# Antibody Fv mutations at a helical site on a Ruegeria peptidoglycan-binding protein

A tyrosine at the very end of the target sequence marks this binding site, next to a helical surface of hydrophobic side chains bordered by charged ones. The target is a peptidoglycan-binding protein from an unclassified Ruegeria, possibly a single domain of it, and the binder is an antibody Fv.

Target sequence: MTKRTAAEDKARNEEVGLQLDQPTRQRVEETLTRLGYDAGPSDGVFDDRTRTAIRGFQKEWHFVETGYLDEVTFVRLLAIGIY

Starting design: VH: QVQLQQSGPGLVKPSGTLSLTCAVSGASLSDWTILSWVRQSPGRGLEWIGGILHARFTVYSPSLKSRVTMSVDQPKNQFSLHLTSVTAADTAVYYCARRDRPDDYWGQGTLVTVSS VL: DIQLTQSPSSLSVSVGDRVTITCRASQAIKFLLAWYQQKPGKAPKLLLYAADKLQSGVPSRFSGSGSGTDFTLTISSLQPEDFATYYCQHGDESNFFGGGTKVEIK

The predicted pose of the binder on its target:
């Protein structure tokens, strides 16, 4: 297994700290899909496709590319998803 | 049915603090929402003051950021606005709002007059 | 910050007219634009979200288009109850309104 970077570890810990329930994870996946990313099924299960989609979003929106929902990534996706 | 009920004083002295509260009924303050405050000066357009996302994360309008705070009281199902150092330019109708797509809810509006 | 420029600022129209109101964003905002209607003494009412999606309960004579910097709200056949001020709004985590367009019935 490849070691995660310090930035990835921090973002993963922030994601855990959000305590997202399954419906909220579904909405994140739905929002990534609306933006044109392949997040896999919107079932509230974050798989490798979801992580790739989060990295793509982070790249396009000028965040650190970690594949995890740090606070700034989640807040931006929430704001977009409500639209 | 979700309703937003505003409360707070309608008259504030210059240099004082404007304080308003928005009570939400018919739903809890839920995770996938934006709670916001918007104002409208007499005869003018709508101005966004700030918002609370996910009942946790605050964002304020840059023009008001130094004077505004917002907070959530989850046990009371309420969120609040505080604007300090007010002047006559802060006289407006203040609205609270909640969006949790597809739904969009607004309070009744509160006229706050800043009178010297 | 994203700035929204609405035009025209006001217009006088007759019942049955096709009305088009424009909103220009200072930079590309994808579909992140909403339209609101406000009548005197009332809170704003959401008409359209995501640029072109009609809110529940809004008559089908209202429609929206655009996906970059230039957005329109169209009323296909104006009714007497449609006189109001219309606002565009852009949001990501910040929410900004356009200056408004007052639609007056001739």
């Amino acid at each position: 297994m490849t070691k995660r970077t310090a930035a990835e570890d921090k973002a993963r810990n922030e994601e855990v700290g959000l305590q997202l329930d399954q419906p909220t994870r579904q909405r994140v996946e739905e929002t990534l899909t609306r933006l044109g990313y392949d997040a896999g099924p919107s079932d509230g299960v974050f798989d490798d496709r979801t992580r790739t989609a989060i990295r793509g979003f982070q790249k396009e929106w000028h965040f650190v590319e970690t594949g995890y929902l740090d606070e700034v990534t989640f807040v931006r996706l929430l704001a977009i998803g409500i639209y | 049915q979700v309703q937003l009920q505003q409360s707070g004083p309608g008259l504030v002295k210059p240099s004082g603090t404007l304080s308003l509260t928005c009570a939400v009924s018919g739903a809890s303050l839920s995770d996938w929402t934006i709670l916001s405050w918007v104002r409208q000066s007499p005869g003018r357009g709508l101005e966004w003051i700030g918002g609370i996302l996910h009942a946790r994360f605050t964002v304020y309008s840059p023009s008001l950021k130094s004077r505004v705070t917002m907070s959530v009281d989850q046990p009371k199902n309420q969120f609040s606005l505080h604007l300090t150092s007010v002047t006559a330019a802060d006289t407006a109708v203040y609205y609270c709002a909640r969006r949790d797509r597809p739904d969009d809810y607004w309070g009744q509006g509160t006229l706050v007059t800043v009178s010297s | 910050d994203i700035q929204l420029t609405q035009s025209p600022s006001s217009l006088s129209v007759s019942v049955g007219d096709r009305v088009t109101i424009t909103c220009r964003a200072s930079q590309a905002i994808k579909f992140l634009l909403a339209w609101y209607q406000q009548k005197p003494g009332k809170a704003p009412k959401l008409l359209l979200y995501a640029a072109d999606k009609l809110q529940s309960g809004v008559p089908s004579r209202f429609s929206g288009s655009g996906s970059g910097t230039d957005f329109t709200l169209t009323i296909s056949s104006l009714q007497p109850e449609d006189f109001a001020t219309y606002y565009c709004q852009h949001g990501d985590e910040s929410n900004f309104f356009g200056g408004g367009t007052k639609v007056e019935i001739k």

All structures and binding changes described here are computational predictions, not experimental observations. Binder residues carry the prefix H: or L: for the heavy or light chain, and target residues have no prefix. Numbering is sequential along each chain and follows no antibody scheme. Each mutant is compared with the parent sequence, meaning the best design up to that point.

## CDR-H2 and CDR-L1 against the helices

Mutating H:Leu53 to Phe is predicted to be neutral. The CDR-H2 leucine rests on Leu78 and Ala79, and the ring keeps both while reaching Val75. H:Arg56 gains a hydrogen bond to the Gly17 backbone, but H:His54 leaves Leu78. The gains and the loss may cancel, and leucine stays.

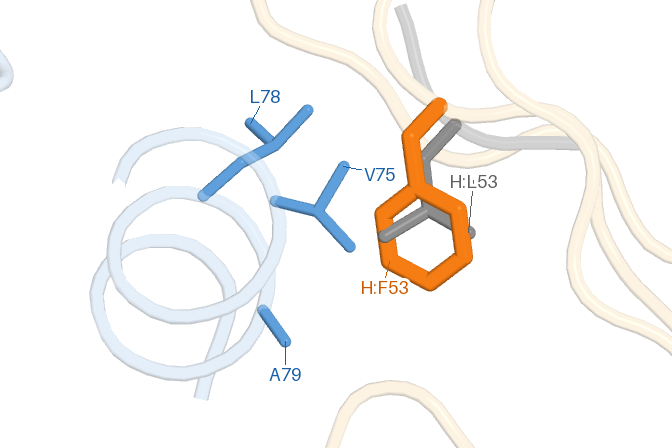
H:Leu53 to Phe beside Val75, Leu78 and Ala79, with the old side chain gray, the new one orange and target residues blue. In every panel, a dashed line is a polar contact in that particular model; the text counts only contacts that most of the models share.

L:Phe31 to Trp, in CDR-L1, is level with the parent sequence by the score. Tryptophan retains the phenylalanine's contacts with Arg34 and Leu35 and extends to Ile80 and Tyr83, while L:Lys30 picks up Leu35. The wider footprint brings no predicted advantage and is not adopted.

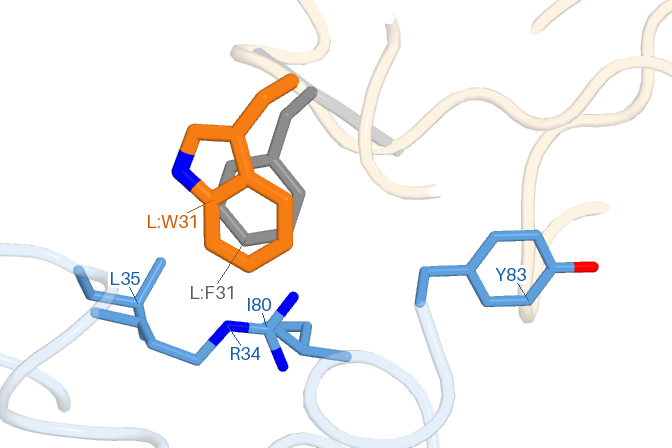
L:Phe31 to Trp, with Arg34, Leu35, Ile80 and Tyr83.

The H:His54 to Leu mutant is also predicted to be neutral. Histidine at this CDR-H2 position lies against Phe74 and Leu78, whereas leucine keeps only Leu78. H:Trp32 loses Val28 and Phe74, which may be offset by H:Asp31 moving away from the like-charged Asp21 and by new light-chain contacts. Histidine is retained.

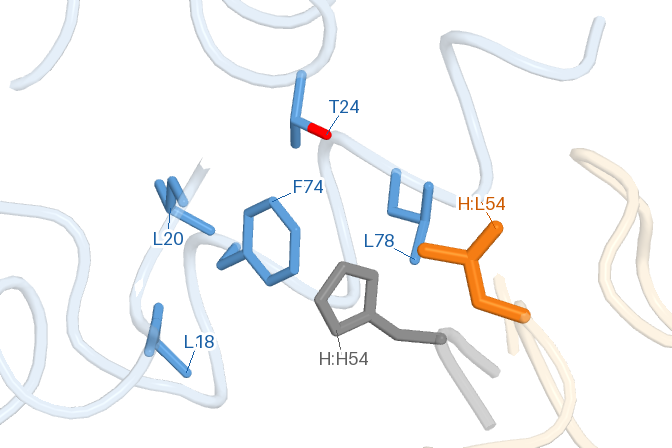
H:His54 to Leu among Leu18, Leu20, Thr24, Phe74 and Leu78.

## Loop positions at the margin of the interface

L:Ser94 to Tyr is predicted to be beneficial and enters the parent sequence. Neither side chain at this CDR-L3 position makes lasting contact with the target, although L:Gln89 gains a backbone hydrogen bond with Tyr83. An effect on loop shape is possible, but direct contacts do not explain the result.

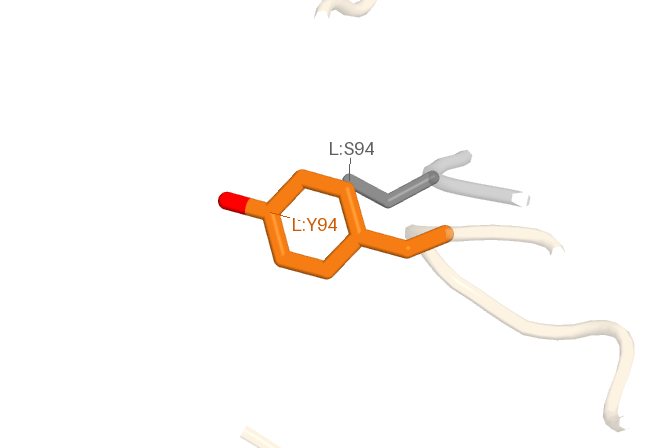
L:Ser94 to Tyr, with no target residue near enough to be drawn.

Changing H:Thr33 to Ala makes little difference by the score. The CDR-H1 threonine only grazes Leu78 and Ile82, and alanine grazes Ile82 alone. H:His54 loses Phe74 and L:Ala34 loses Tyr83, perhaps balanced by the separation of H:Asp31 from Asp21. The mutation is not kept.

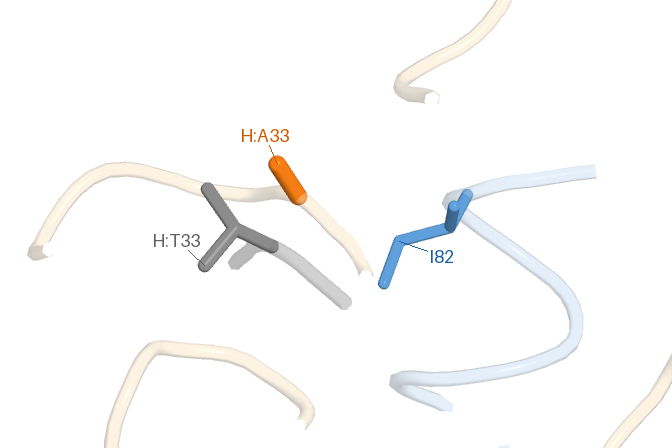
H:Thr33 to Ala next to Ile82.

L:Leu33 to Tyr is inferior by the score and is discarded. Both residues at this CDR-L1 position merely brush Tyr83. H:Trp32 gains Ile82 and L:Asn95 gains Tyr83, but L:Lys30 loses Trp61, L:Phe31 loses Leu35, and the backbone hydrogen bond between H:Arg101 and Ile82 disappears. The leucine may therefore support its loop in a way that a bulkier ring cannot.

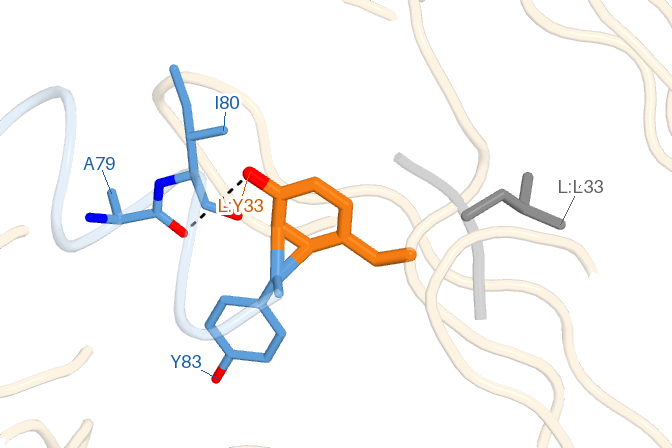
L:Leu33 to Tyr near Ala79, Ile80 and Tyr83, with the old binder laid onto the new pose.

Replacing L:Leu33 with Pro is predicted to be strongly deleterious, so leucine remains. The slight contact with Tyr83 vanishes, L:Phe31 trades Arg34 for Trp61, and H:Arg101 loses its backbone bond to Ile82 and its packing against Tyr83. Proline lacks an amide hydrogen and restricts the backbone, which plausibly distorts the loop and its surroundings.

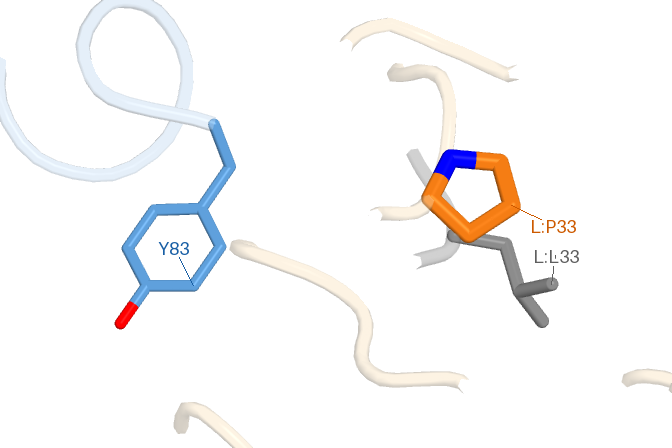
L:Leu33 to Pro, shown with Tyr83.

## The heavy chain along the terminal helix

The H:Phe57 to Asn mutant is inferior by the score. In CDR-H2, the phenylalanine ring spans Glu71, Phe74 and Val75. Asparagine reaches only Val75, and L:Gln89 loses its backbone hydrogen bond with Tyr83. A short polar amide seems a poor cover for this largely nonpolar stretch of helix, and the parent sequence is unchanged.

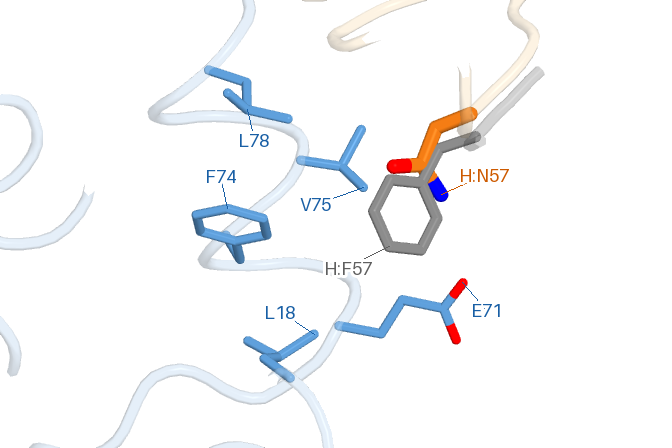
H:Phe57 to Asn, with Leu18, Glu71, Phe74, Val75 and Leu78.

H:Ile34 to Leu is superior by the score and is carried forward. Both isomers pack against Ile82 from CDR-H1. With leucine, H:Trp32 also meets Ile82, and L:Asp92 exchanges its salt bridge to Arg76 for contact with Ile80. Moving the side-chain branch away from the backbone may let the hydrophobic end of the helix sit more snugly.

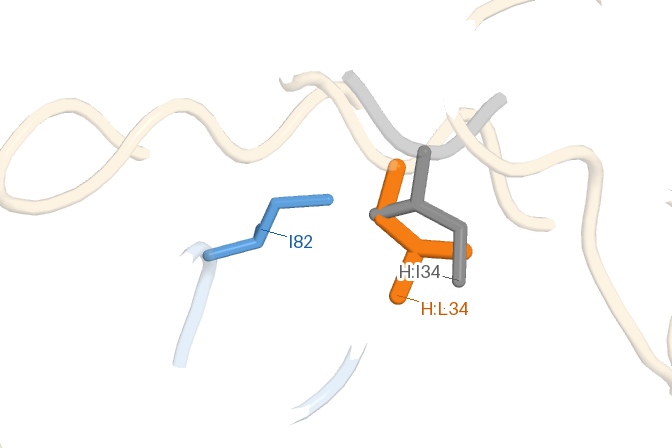
H:Ile34 to Leu beside Ile82.

## The light chain near Arg34 and Tyr83

L:Phe31 to Ile is predicted to be neutral and is not adopted. The ring's contacts with Arg34 and Leu35 go, and isoleucine forms no persistent ones of its own. L:Ala34 also leaves Tyr83, while L:Asp92 gains a hydrogen bond to Trp61 and a salt bridge to Arg76. Either these polar contacts compensate or the ring's packing contributes little.

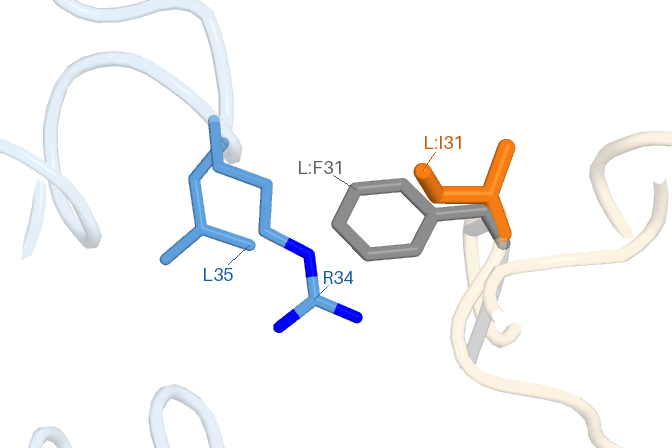
L:Phe31 to Ile, with Arg34 and Leu35.

Mutation of L:Gln89 to Thr is predicted to be deleterious. From the base of CDR-L3, glutamine packs against Tyr83 and hydrogen bonds with it, whereas threonine hardly reaches it. H:Arg99 and L:Leu32 lose their packing on the tyrosine too. The long amide side chain appears to help hold Tyr83 between the two chains, and it is retained.

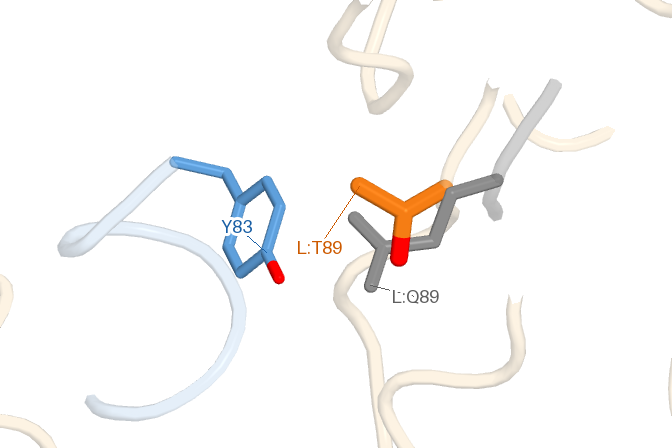
L:Gln89 to Thr next to Tyr83.

The L:Phe31 to Gly mutant is far inferior by the score and is dropped. Contact with Arg34 and Leu35 is lost, but that also happens with the neutral isoleucine. Here H:Arg101 additionally gives up its backbone bond to Ile82 and its packing on Tyr83, and L:Asp92 leaves Ile80. A likely reading is that a sizeable side chain keeps CDR-L1 in shape, while flexible glycine unsettles the wider interface.

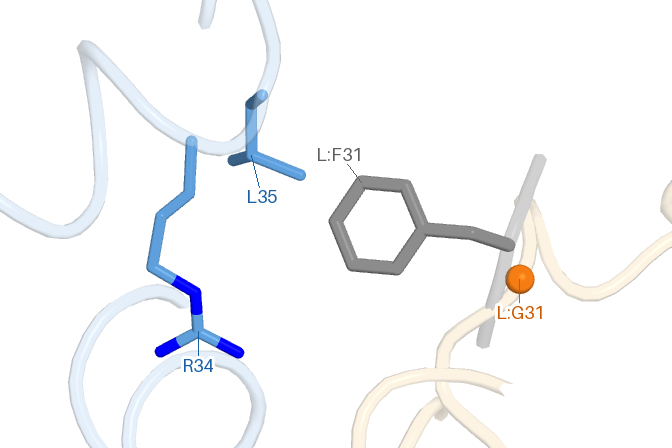
L:Phe31 to Gly, with Arg34 and Leu35.

## The hydrophobic face and its charged border

H:Phe57 to Asp is predicted to be strongly deleterious. In the current parent sequence the ring covers Glu71, Phe74, Val75 and Leu78. Aspartate packs only against Val75 and brings a negative charge close to Glu71. Repulsion on top of lost packing would explain a larger penalty than that of the similarly sized asparagine. Phenylalanine stays.

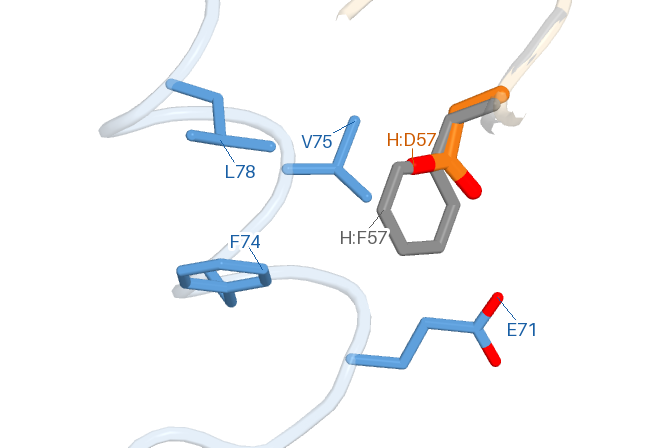
H:Phe57 to Asp among Glu71, Phe74, Val75 and Leu78.

Changing H:Trp32 to Asp gives a mutant that is inferior by the score. The CDR-H1 indole bridges two helical segments, touching Thr24, Arg27 and Val28 on one and Phe74, Leu78, Gly81 and Ile82 on the other. Aspartate keeps only Arg27, with which it forms a salt bridge, and the H:Arg101 backbone bond to Ile82 breaks. An ion pair apparently cannot replace such broad packing, so tryptophan is kept.

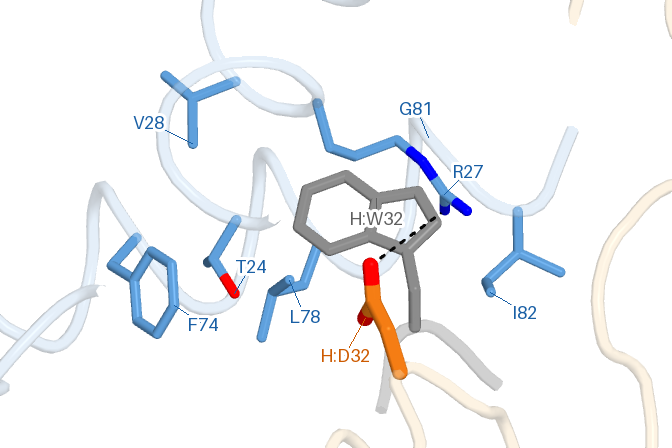
H:Trp32 to Asp, with Thr24, Arg27, Val28, Phe74, Leu78, Gly81 and Ile82.

For L:Leu32 to Gly, the predicted effect is strongly deleterious. This CDR-L1 leucine lies against Ile80 and Tyr83, and glycine holds neither. Although L:Asn95 gains a hydrogen bond to Tyr83, L:Gln89 loses its backbone bond there and H:Trp32 leaves Ile82. Lost hydrophobic surface and a looser backbone may both contribute. The mutation is rejected.

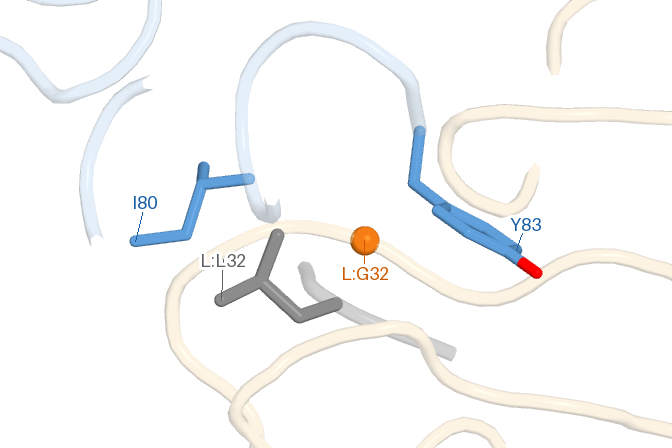
L:Leu32 to Gly beside Ile80 and Tyr83.

H:Phe57 to Leu is predicted to be deleterious, leaving the parent sequence as it is. Leucine loses Glu71 and Phe74 and only skims Val75 and Leu78. H:Leu53 also leaves Leu78, and H:Trp32 leaves Val28 and Ile82. Together with the asparagine and aspartate mutants, this suggests that the position needs the reach and flat face of a ring as well as hydrophobicity.

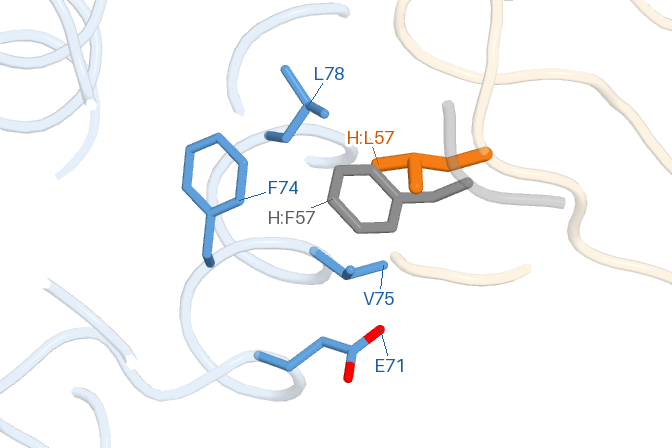
H:Phe57 to Leu, with Glu71, Phe74, Val75 and Leu78.

## CDR-L3 beside Ile80 and Arg76

The L:Gly91 to Tyr mutant is superior by the score and becomes the parent sequence. Glycine makes only glancing contact with Tyr83, whereas the new ring packs against both Ile80 and Tyr83. The target tyrosine changes neighbours, leaving L:Leu32 and L:Ala34 for H:Leu34 and the framework residue L:Tyr49. H:Arg101 stops packing on Arg34 and gains a hydrogen bond to the Tyr83 backbone. The ring probably fills spare room and seats the end of the target more closely.

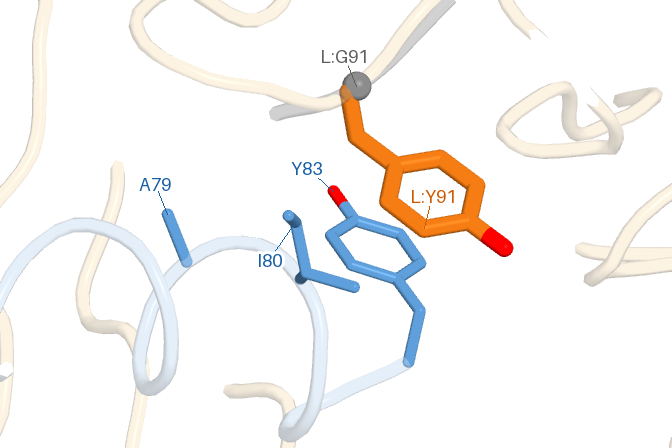
L:Gly91 to Tyr near Ala79, Ile80 and Tyr83.

L:Asp92 to Tyr is predicted to be neutral, and aspartate is retained. Its hydrogen bond to Trp61 and salt bridge to Arg76 give way to ring packing on Trp61. L:Glu93 also loses its salt bridge to Arg76, while H:Trp32 gains a hydrogen bond to the Gly81 backbone. The new contacts seem to be worth about as much as the polar ones they replace.

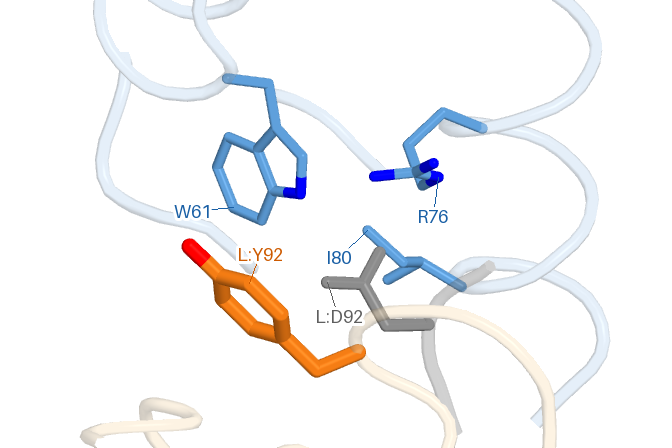
L:Asp92 to Tyr, with Trp61, Arg76 and Ile80.

## The whole interface

The best design carries L:Ser94 to Tyr, H:Ile34 to Leu and L:Gly91 to Tyr. It is far superior to the starting design by the score, and its interface is predicted with confidence.

Final design: VH: QVQLQQSGPGLVKPSGTLSLTCAVSGASLSDWTLLSWVRQSPGRGLEWIGGILHARFTVYSPSLKSRVTMSVDQPKNQFSLHLTSVTAADTAVYYCARRDRPDDYWGQGTLVTVSS VL: DIQLTQSPSSLSVSVGDRVTITCRASQAIKFLLAWYQQKPGKAPKLLLYAADKLQSGVPSRFSGSGSGTDFTLTISSLQPEDFATYYCQHYDEYNFFGGGTKVEIK

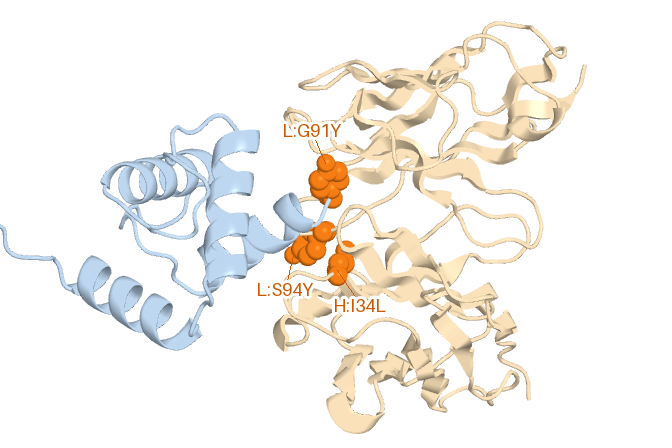
The final complex, with the target pale blue, the binder pale orange and side chains that differ from the start as orange spheres.

The predictions favor a binder that encloses Ile80, Ile82 and Tyr83 between its two chains. Leucines at H:34 and L:32 and a tyrosine at L:91 supply the packing. L:Gln89 provides an amide long enough to hydrogen bond with Tyr83, and H:Arg99 and H:Arg101, which are not mutated here, bond to the target's terminal backbone. On the adjoining helical face, the predictions favor large aromatic side chains, with tryptophan at H:32 bridging the helical segments and phenylalanine at H:57 covering Phe74, Val75 and Leu78.

Residues with little direct contact also matter, as leucine is preferred at L:33 and tyrosine over serine at L:94. Other positions are more tolerant. L:31 accepts phenylalanine, tryptophan or isoleucine, and the single mutations tried at H:33, H:53, H:54 and L:92 are predicted to be neutral, so added contacts alone do not promise a gain.

The changes to avoid are glycine at L:31 or L:32, proline or tyrosine at L:33, a short side chain such as threonine at L:89, and smaller nonaromatic residues in place of the rings at H:32 and H:57. At H:57, the predictions especially disfavor a negative charge beside the target's Glu71.